User: The target is a GNAT family acetyltransferase from Turicibacter.

Target sequence: MLQVVNIKQSPIGTEKAIQYIQNVWNHQNQVSQFYDEICHLSLAGDSLNDFYVLVNDEKIIGCCGLIKNDVLKKADRYPWITSLYIDEVYRGRNYGQLLMNHVIHRAQLLGYPKVYLTTGKTDYYRRHGWRELESDLNEKTNKIYYKKLTEQR

Starting minibinder: KKKILGDYAEVIEAEILTEEEIKEKLKELGLDFNDFKLDDYNKDSESTKVFQLGNIQLLITVNEDIPEGYGTLFILKYPEVEVEEEEQ

This is the structural model for those sequences.
Amino acid sequence: MLQVVNIKQSPIGTEKAIQYIQNVWNHQNQVSQFYDEICHLSLAGDSLNDFYVLVNDEKIIGCCGLIKNDVLKKADRYPWITSLYIDEVYRGRNYGQLLMNHVIHRAQLLGYPKVYLTTGKTDYYRRHGWRELESDLNEKTNKIYYKKLTEQR
Amino acid sequence: KKKILGDYAEVIEAEILTEEEIKEKLKELGLDFNDFKLDDYNKDSESTKVFQLGNIQLLITVNEDIPEGYGTLFILKYPEVEVEEEEQ
Repeated sequence: MLQVVNIKQSPIGTEKAIQYIQNVWNHQNQVSQFYDEICHLSLAGDSLNDFYVLVNDEKIIGCCGLIKNDVLKKADRYPWITSLYIDEVYRGRNYGQLLMNHVIHRAQLLGYPKVYLTTGKTDYYRRHGWRELESDLNEKTNKIYYKKLTEQR
Repeated sequence: KKKILGDYAEVIEAEILTEEEIKEKLKELGLDFNDFKLDDYNKDSESTKVFQLGNIQLLITVNEDIPEGYGTLFILKYPEVEVEEEEQ
């Protein structure tokens, strides 16, 4: 059975879900200690930071996070989509879009007016309904994008 | 107590289908595509459309490896969960 779950509700236990995501952060090479700390704060229940895994039966095959920007020092822009990853053997099946959509949908249900990400794939996100924020970044390869969410009444 | 959509989705379909096959798949599940509402947050996407009916969501995606006239259909079920309201 294929499912998308918060790591707190992982069918194989939260510890294994965290270990999976830690390995993703190590492969992505960046700020792994920072994200590990955020993930554990999420378990404490006092955070708006959530991490999700895509589970096929009892095997995790991908992940994605939805985090508050206080830790990225962009205090007026949150939440952020981060750590999107699909196991290489499962790529090409739109599972990345499945996970991305889940966290966007969650942000909408929580009432956020926008959701943010950074990426070097600017053509892709522009064509998929994302808007480039007036760039404050001095990096030529990464830009900030956002998607407006439906206002909840 | 009140009910909200849970933070969990069961994927009950994951197939590459034509538009006509999508409609037939929905009929097999007792659903009618015409009852679904397109979500505004994804209306401008060239590759992904999102439709909602109650706790059922349709995600229809394309990529460059999918034949013309086809899309990947995901049917997601979001269980409703009860949360306690504080009475005090």

Model: All the structures and binding outcomes here are computed predictions, with no assay behind them.

User: After the binder substitutions N42F, L59V and L76M, does binding go down?

Model: No, predicted binding stays level, so the start remains the working design. F42 gives up a hydrogen bond to target K147, and the shorter V59 keeps target N101 but loses L98, which M76 still covers. Binder Y41 loses some contacts while S45 and N63 gain hydrogen bonds, perhaps compensating.

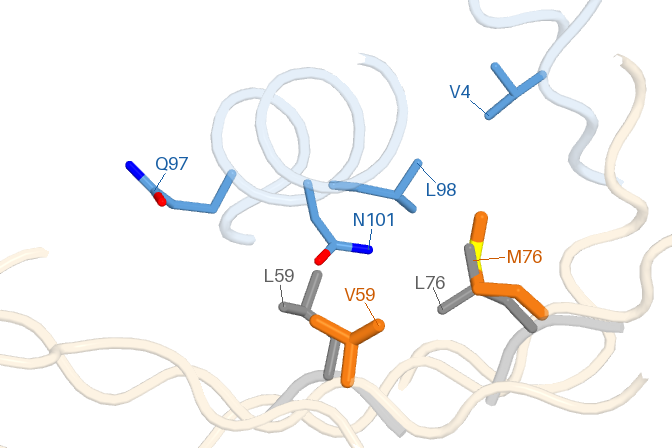
L59V and L76M near target L98 and N101, with old side chains gray, new ones orange and target residues blue. Throughout, dashed lines are the polar contacts of just the one model drawn; some don't hold up in repeat predictions, and the text doesn't count them.

User: Does S47L favour binding or disfavour it?

Model: It favours it in the prediction, and S47L enters the working design. The loop serine hydrogen-bonded to target H128. Leucine instead packs against target R127 and H128, and its backbone bonds to R127. Covering these side chains with a nonpolar group probably outweighs the hydrogen bonds lost here and elsewhere.

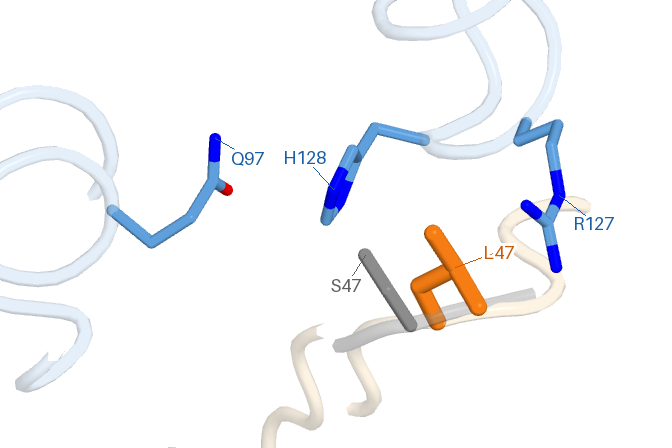
S47L near target Q97, R127 and H128.

User: Is the D7E, L59P, F74Y mutant a gain-of-binding variant?

Model: No, it loses a great deal of predicted binding. E7 still touches target R106 but loses the salt bridge, along with hydrogen bonds to N6 and Y52. P59 leaves target L98, and proline may distort its strand. Y74 retains its packing and adds hydrogen bonds to the target backbone. The blame can't be assigned to any one substitution.

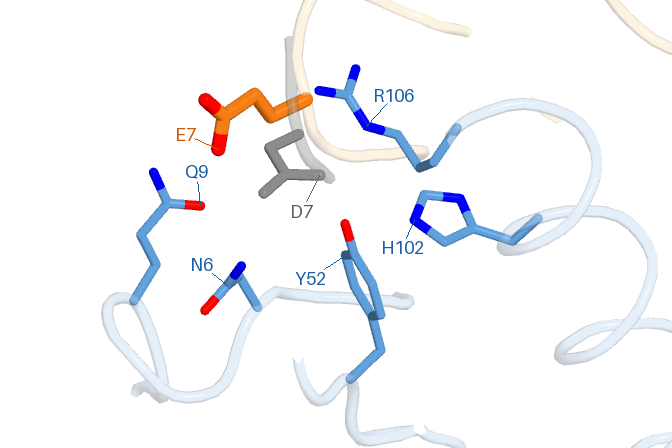
D7E near target N6, Y52 and R106.

User: Do A9E, L47V and L76M give better affinity than the working design has?

Model: No, predicted affinity is about equal, and they aren't kept. E9 retains its backbone pairing with target V4 and adds a hydrogen bond to H102. V47 loses the backbone bond to target R127 but still packs against R127 and H128, while M76 covers L98 as leucine did.

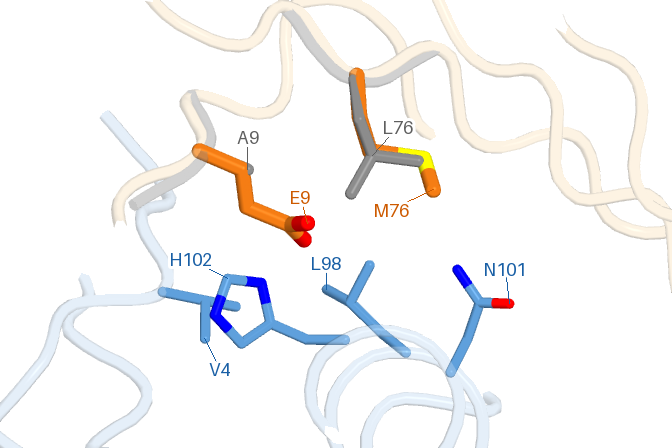
A9E and L76M near target V4, L98 and H102.

User: Does binding drop with D40Q, Y41E and Q57S?

Model: Yes, it is predicted to drop. Binder Y41 hydrogen-bonded to target N101 and lay against I104, Q108 and L149, whereas glutamate shifts to K148 and T150. S57, on a strand, also loses its bond to target N101, and position 40 had little contact to lose. Uncovering that partly nonpolar patch and releasing N101 are plausible causes.

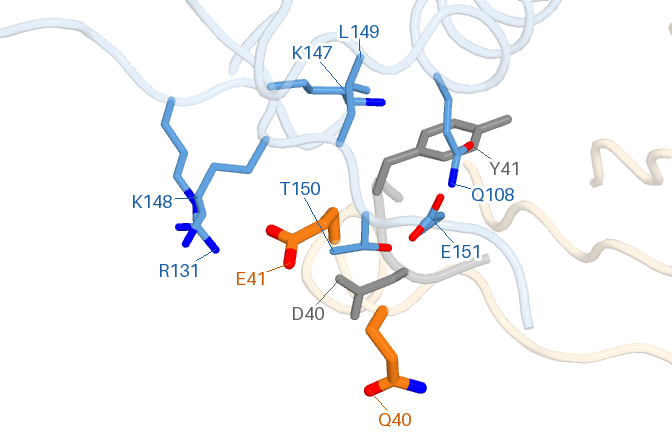
Y41E and D40Q near target Q108, K148, L149 and T150.

User: Do V11A, D40F and Q52A help or hinder?

Model: Neither, the predictions suggest, so the working design stands. A11 preserves the backbone pairing with target L2 and the packing on L2 and L98. F40 settles against target K148 through E151 without evident benefit, and binder Q52 had only grazed target H105.

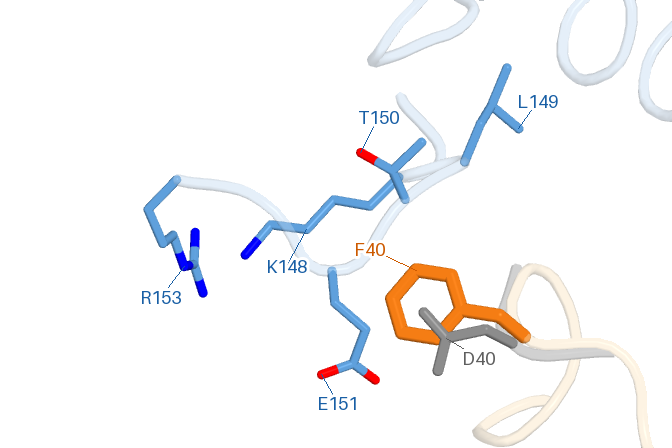
D40F near target K148, L149, T150 and E151.

User: Does V50T count as a gain in binding?

Model: No, modelled binding falls. Both valine and threonine at this strand position only brush target N101, but binder Y41 loses its hold on target N101, I104 and Q108. Valine may help seat that tyrosine, though the first mutant lost the same contacts and stayed level, so this is an incomplete explanation.

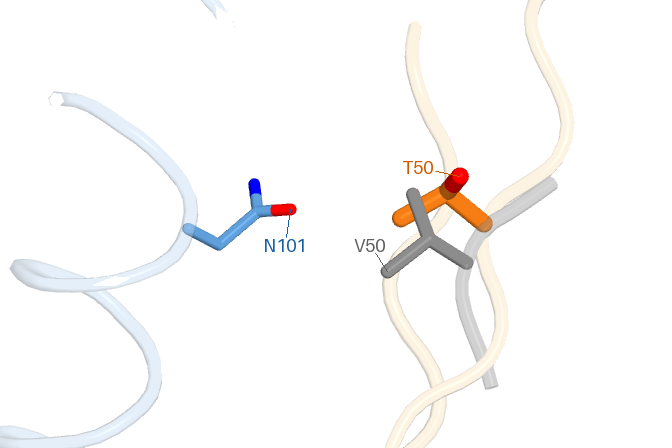
V50T beside target N101.

User: Is affinity better with L59E, V62A and T72V?

Model: No, it is predicted to be far poorer, with no reliable bound arrangement. In the working design, L59 packs against target L98 and N101, T72 hydrogen-bonds to target N94, and V62 hardly reaches it. A charge beside L98 and the loss of that hydroxyl could both be costly.

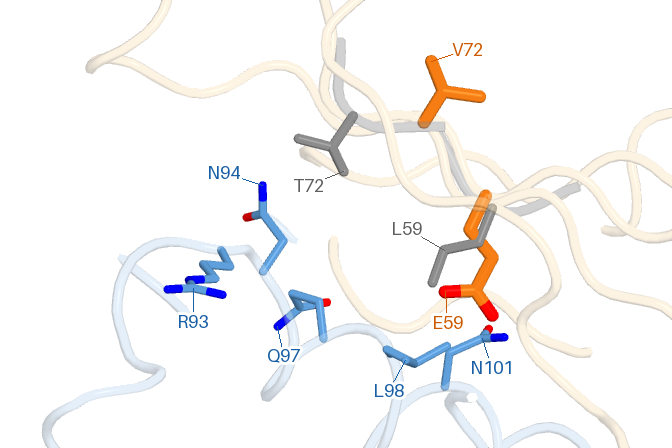
L59E and T72V laid onto the earlier design's pose, near target N94, L98 and N101.

User: After D7W, A9M and K43S, does binding weaken?

Model: No, it holds level in the model, and nothing is carried forward. W7 exchanges aspartate's salt bridge and side-chain hydrogen bonds for a backbone bond to target N6. M9 adds packing on target V4, L98 and H102, which may offset that. Binder position 43 has no lasting contact either way.

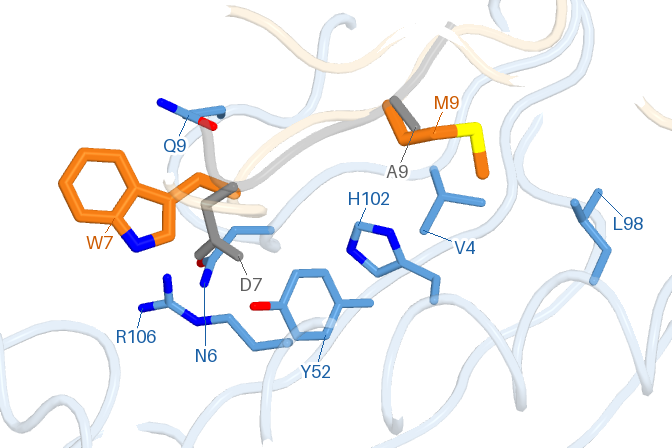
D7W and A9M near target V4, N6, L98, H102 and R106.

User: Do D7L, V11L and K43Q favour binding?

Model: They disfavour it, by the prediction. L7 touches target Q9 and R106 but cannot make aspartate's polar links. L11 keeps target L2 and loses L98, while Q43 stays out of contact. Here no added packing at binder position 9 is available to compensate, which may matter.

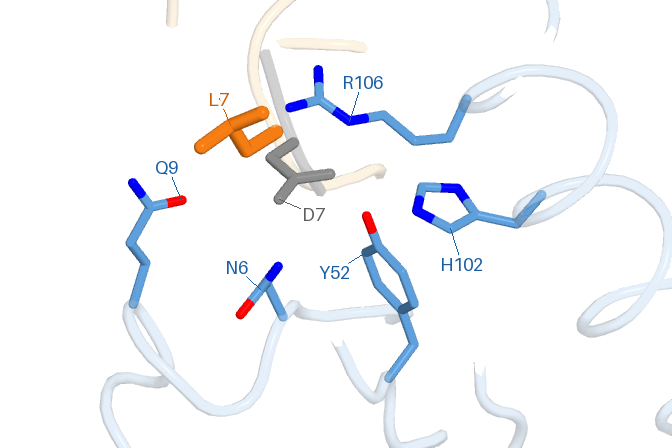
D7L near target N6, Q9, Y52 and R106.

User: Should V11L, D44S and F74M be considered a gain-of-binding combination?

Model: No, the computed loss is large. M74, on a strand, reaches target N94 and L98 but misses Y95, which phenylalanine covered. S44 gives up a salt bridge to target R131, and binder L59 slips off L98. L11 keeps valine's contacts this time, pointing suspicion at the other two substitutions.

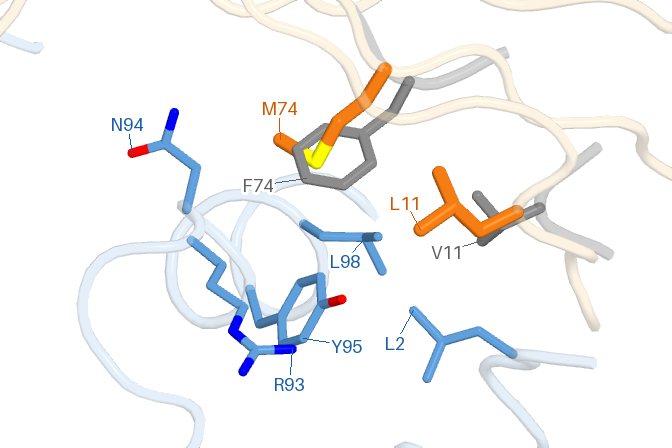
F74M and V11L near target L2, N94, Y95 and L98.

User: Do Y41K, E46G and Q57G improve affinity over the working design?

Model: No, expected affinity is much poorer. K41 only skims the patch that tyrosine covered, and both it and G57 lose hydrogen bonds to target N101. G46 loses its backbone bond and salt bridge to target R127. Binder E64 picks up a bridge to R127, apparently too little to make up the difference.

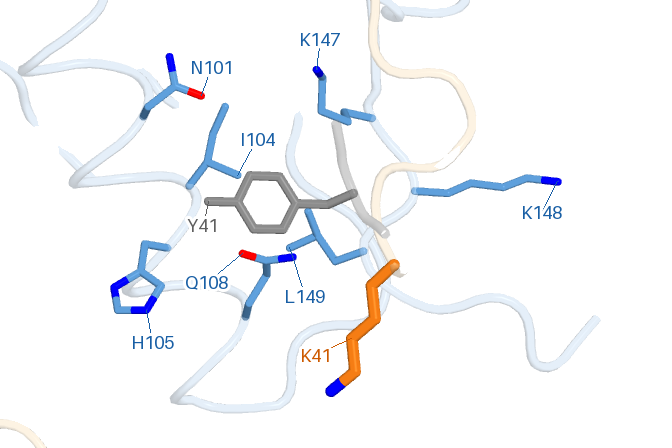
Y41K near target N101, I104, Q108 and L149.

User: Does binding go down after F74Q?

Model: Yes, predicted binding falls steeply. Phenylalanine packed against N94, Y95 and L98 on a target helix. Glutamine keeps L98 and hydrogen-bonds to N94 and the R93 backbone, but leaves Y95, and some bonds elsewhere disappear. As the only substitution, it suggests that polar links cannot replace the nonpolar ring here.

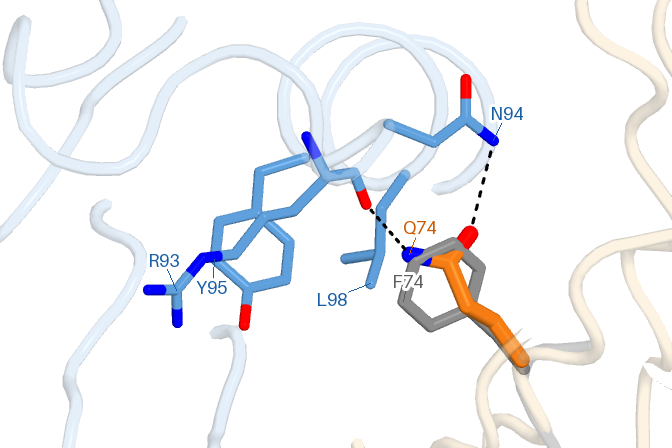
F74Q near target R93, N94, Y95 and L98.

User: Does D44E favour binding or disfavour it?

Model: Neither, it seems from the model, so D44 stays. Both acids form a salt bridge from this loop to target R131, so the extra length appears unimportant.

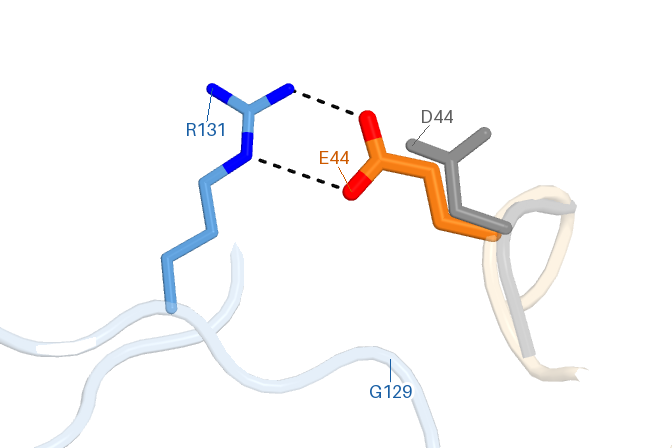
D44E near target G129 and R131.

User: Is Y8M with Y41W and V62I a gain-of-binding mutant?

Model: No, it loses predicted binding. M8 packs on target V5 as tyrosine did, and position 62 remains marginal. W41, however, finds no stable contact, and binder N42, S45 and E46 lose interactions too. The larger ring may fit poorly and displace the loop.

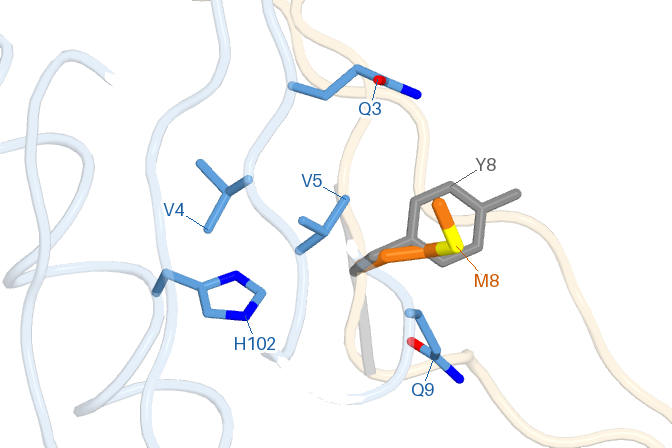
Y8M near target V5 and Q9.

User: Do Y8N, T48D and I66Y give better affinity than the working design?

Model: Yes, predicted affinity is better, and all three join S47L in the working design. In its loop, N8 still packs on target V5 and adds hydrogen bonds to Q9 and the N6 backbone. D48 retains threonine's bond to target H128, Y66 makes no lasting contact, and binder E13 engages target Y95. The new bonds plausibly help, but no substitution is tested alone.

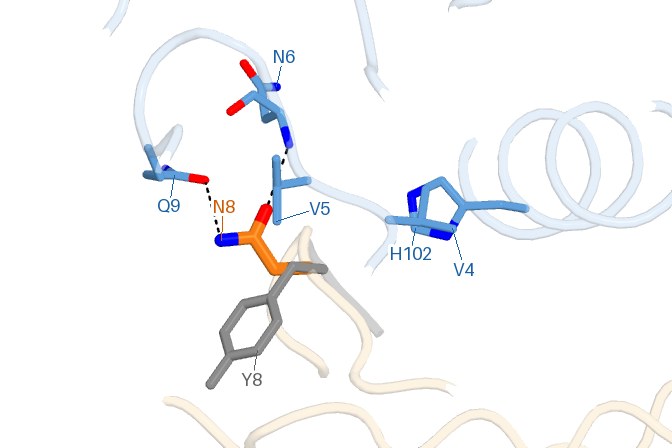
Y8N near target V5, N6 and Q9.

User: With D40P, G71T and L76I, does binding decline?

Model: No, computed binding is about the same, and they are left out. Binder positions 40 and 71 have little or no target contact before or after. I76 covers target L98, as leucine and methionine do.

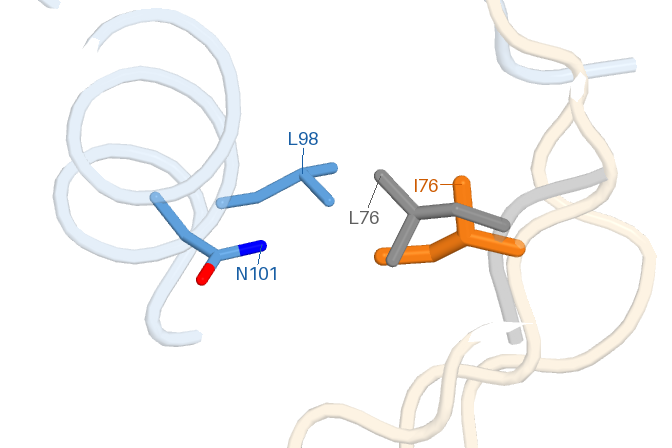
L76I near target L98 and N101.

User: Do E46Q, Q57L and F74D work for binding or against it?

Model: Strongly against it in the prediction, which yields no trustworthy complex. Q46 lacks the charge that paired with target R127, L57 cannot make glutamine's bond to N101, and D74 would put a charge where the ring met Y95 and L98. Any of these could contribute.

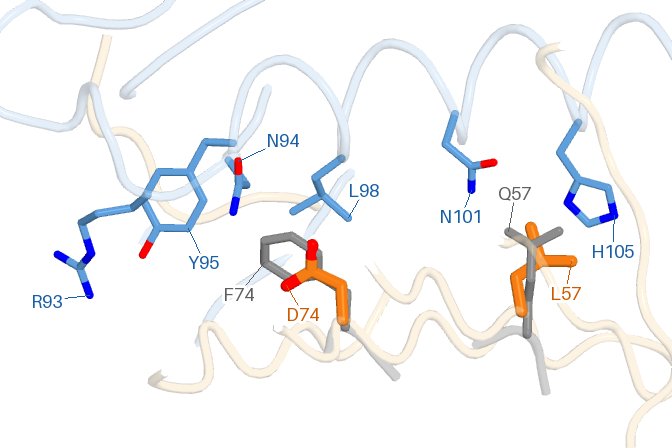
F74D and Q57L laid onto the earlier design's pose, near target Y95, L98, N101 and H105.

User: Which design is best overall, and what does this target want?

Model: The best carries Y8N, S47L, T48D and I66Y. It is predicted to bind better than the start, with a confidently modelled interface.

Final sequence: KKKILGDNAEVIEAEILTEEEIKEKLKELGLDFNDFKLDDYNKDSELDKVFQLGNIQLLITVNEDYPEGYGTLFILKYPEVEVEEEEQ

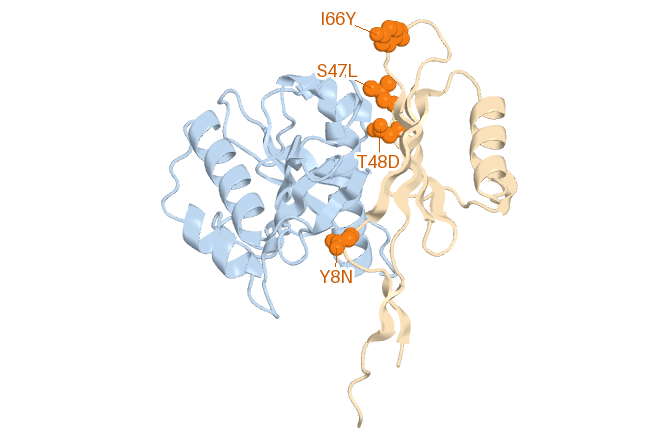
The final complex, with the target pale blue, the binder pale orange and side chains that differ from the start as orange spheres.

The predictions favour a nonpolar centre over target Y95 and L98: phenylalanine at binder position 74, supported by aliphatic side chains at 59 and 76. They also favour binder Y41 and Q57 hydrogen-bonding to target N101, with the tyrosine covering I104 and L149, though both were replaced only in combinations.

At one edge, binder positions 9 and 11 pair with the target's strand through their backbones and tolerate some variety. Nearby, the models favour D7 against target R106 and the N8 found in the best design. At the other edge, they favour nonpolar packing from binder 47 onto target R127 and H128, with acids at binder 44 and 46 facing target R131 and R127.

The predictions argue against a polar residue at binder 74 or threonine at 50. Less certainly, they warn against proline or glutamate at 59, and against a charge or a larger ring at 41.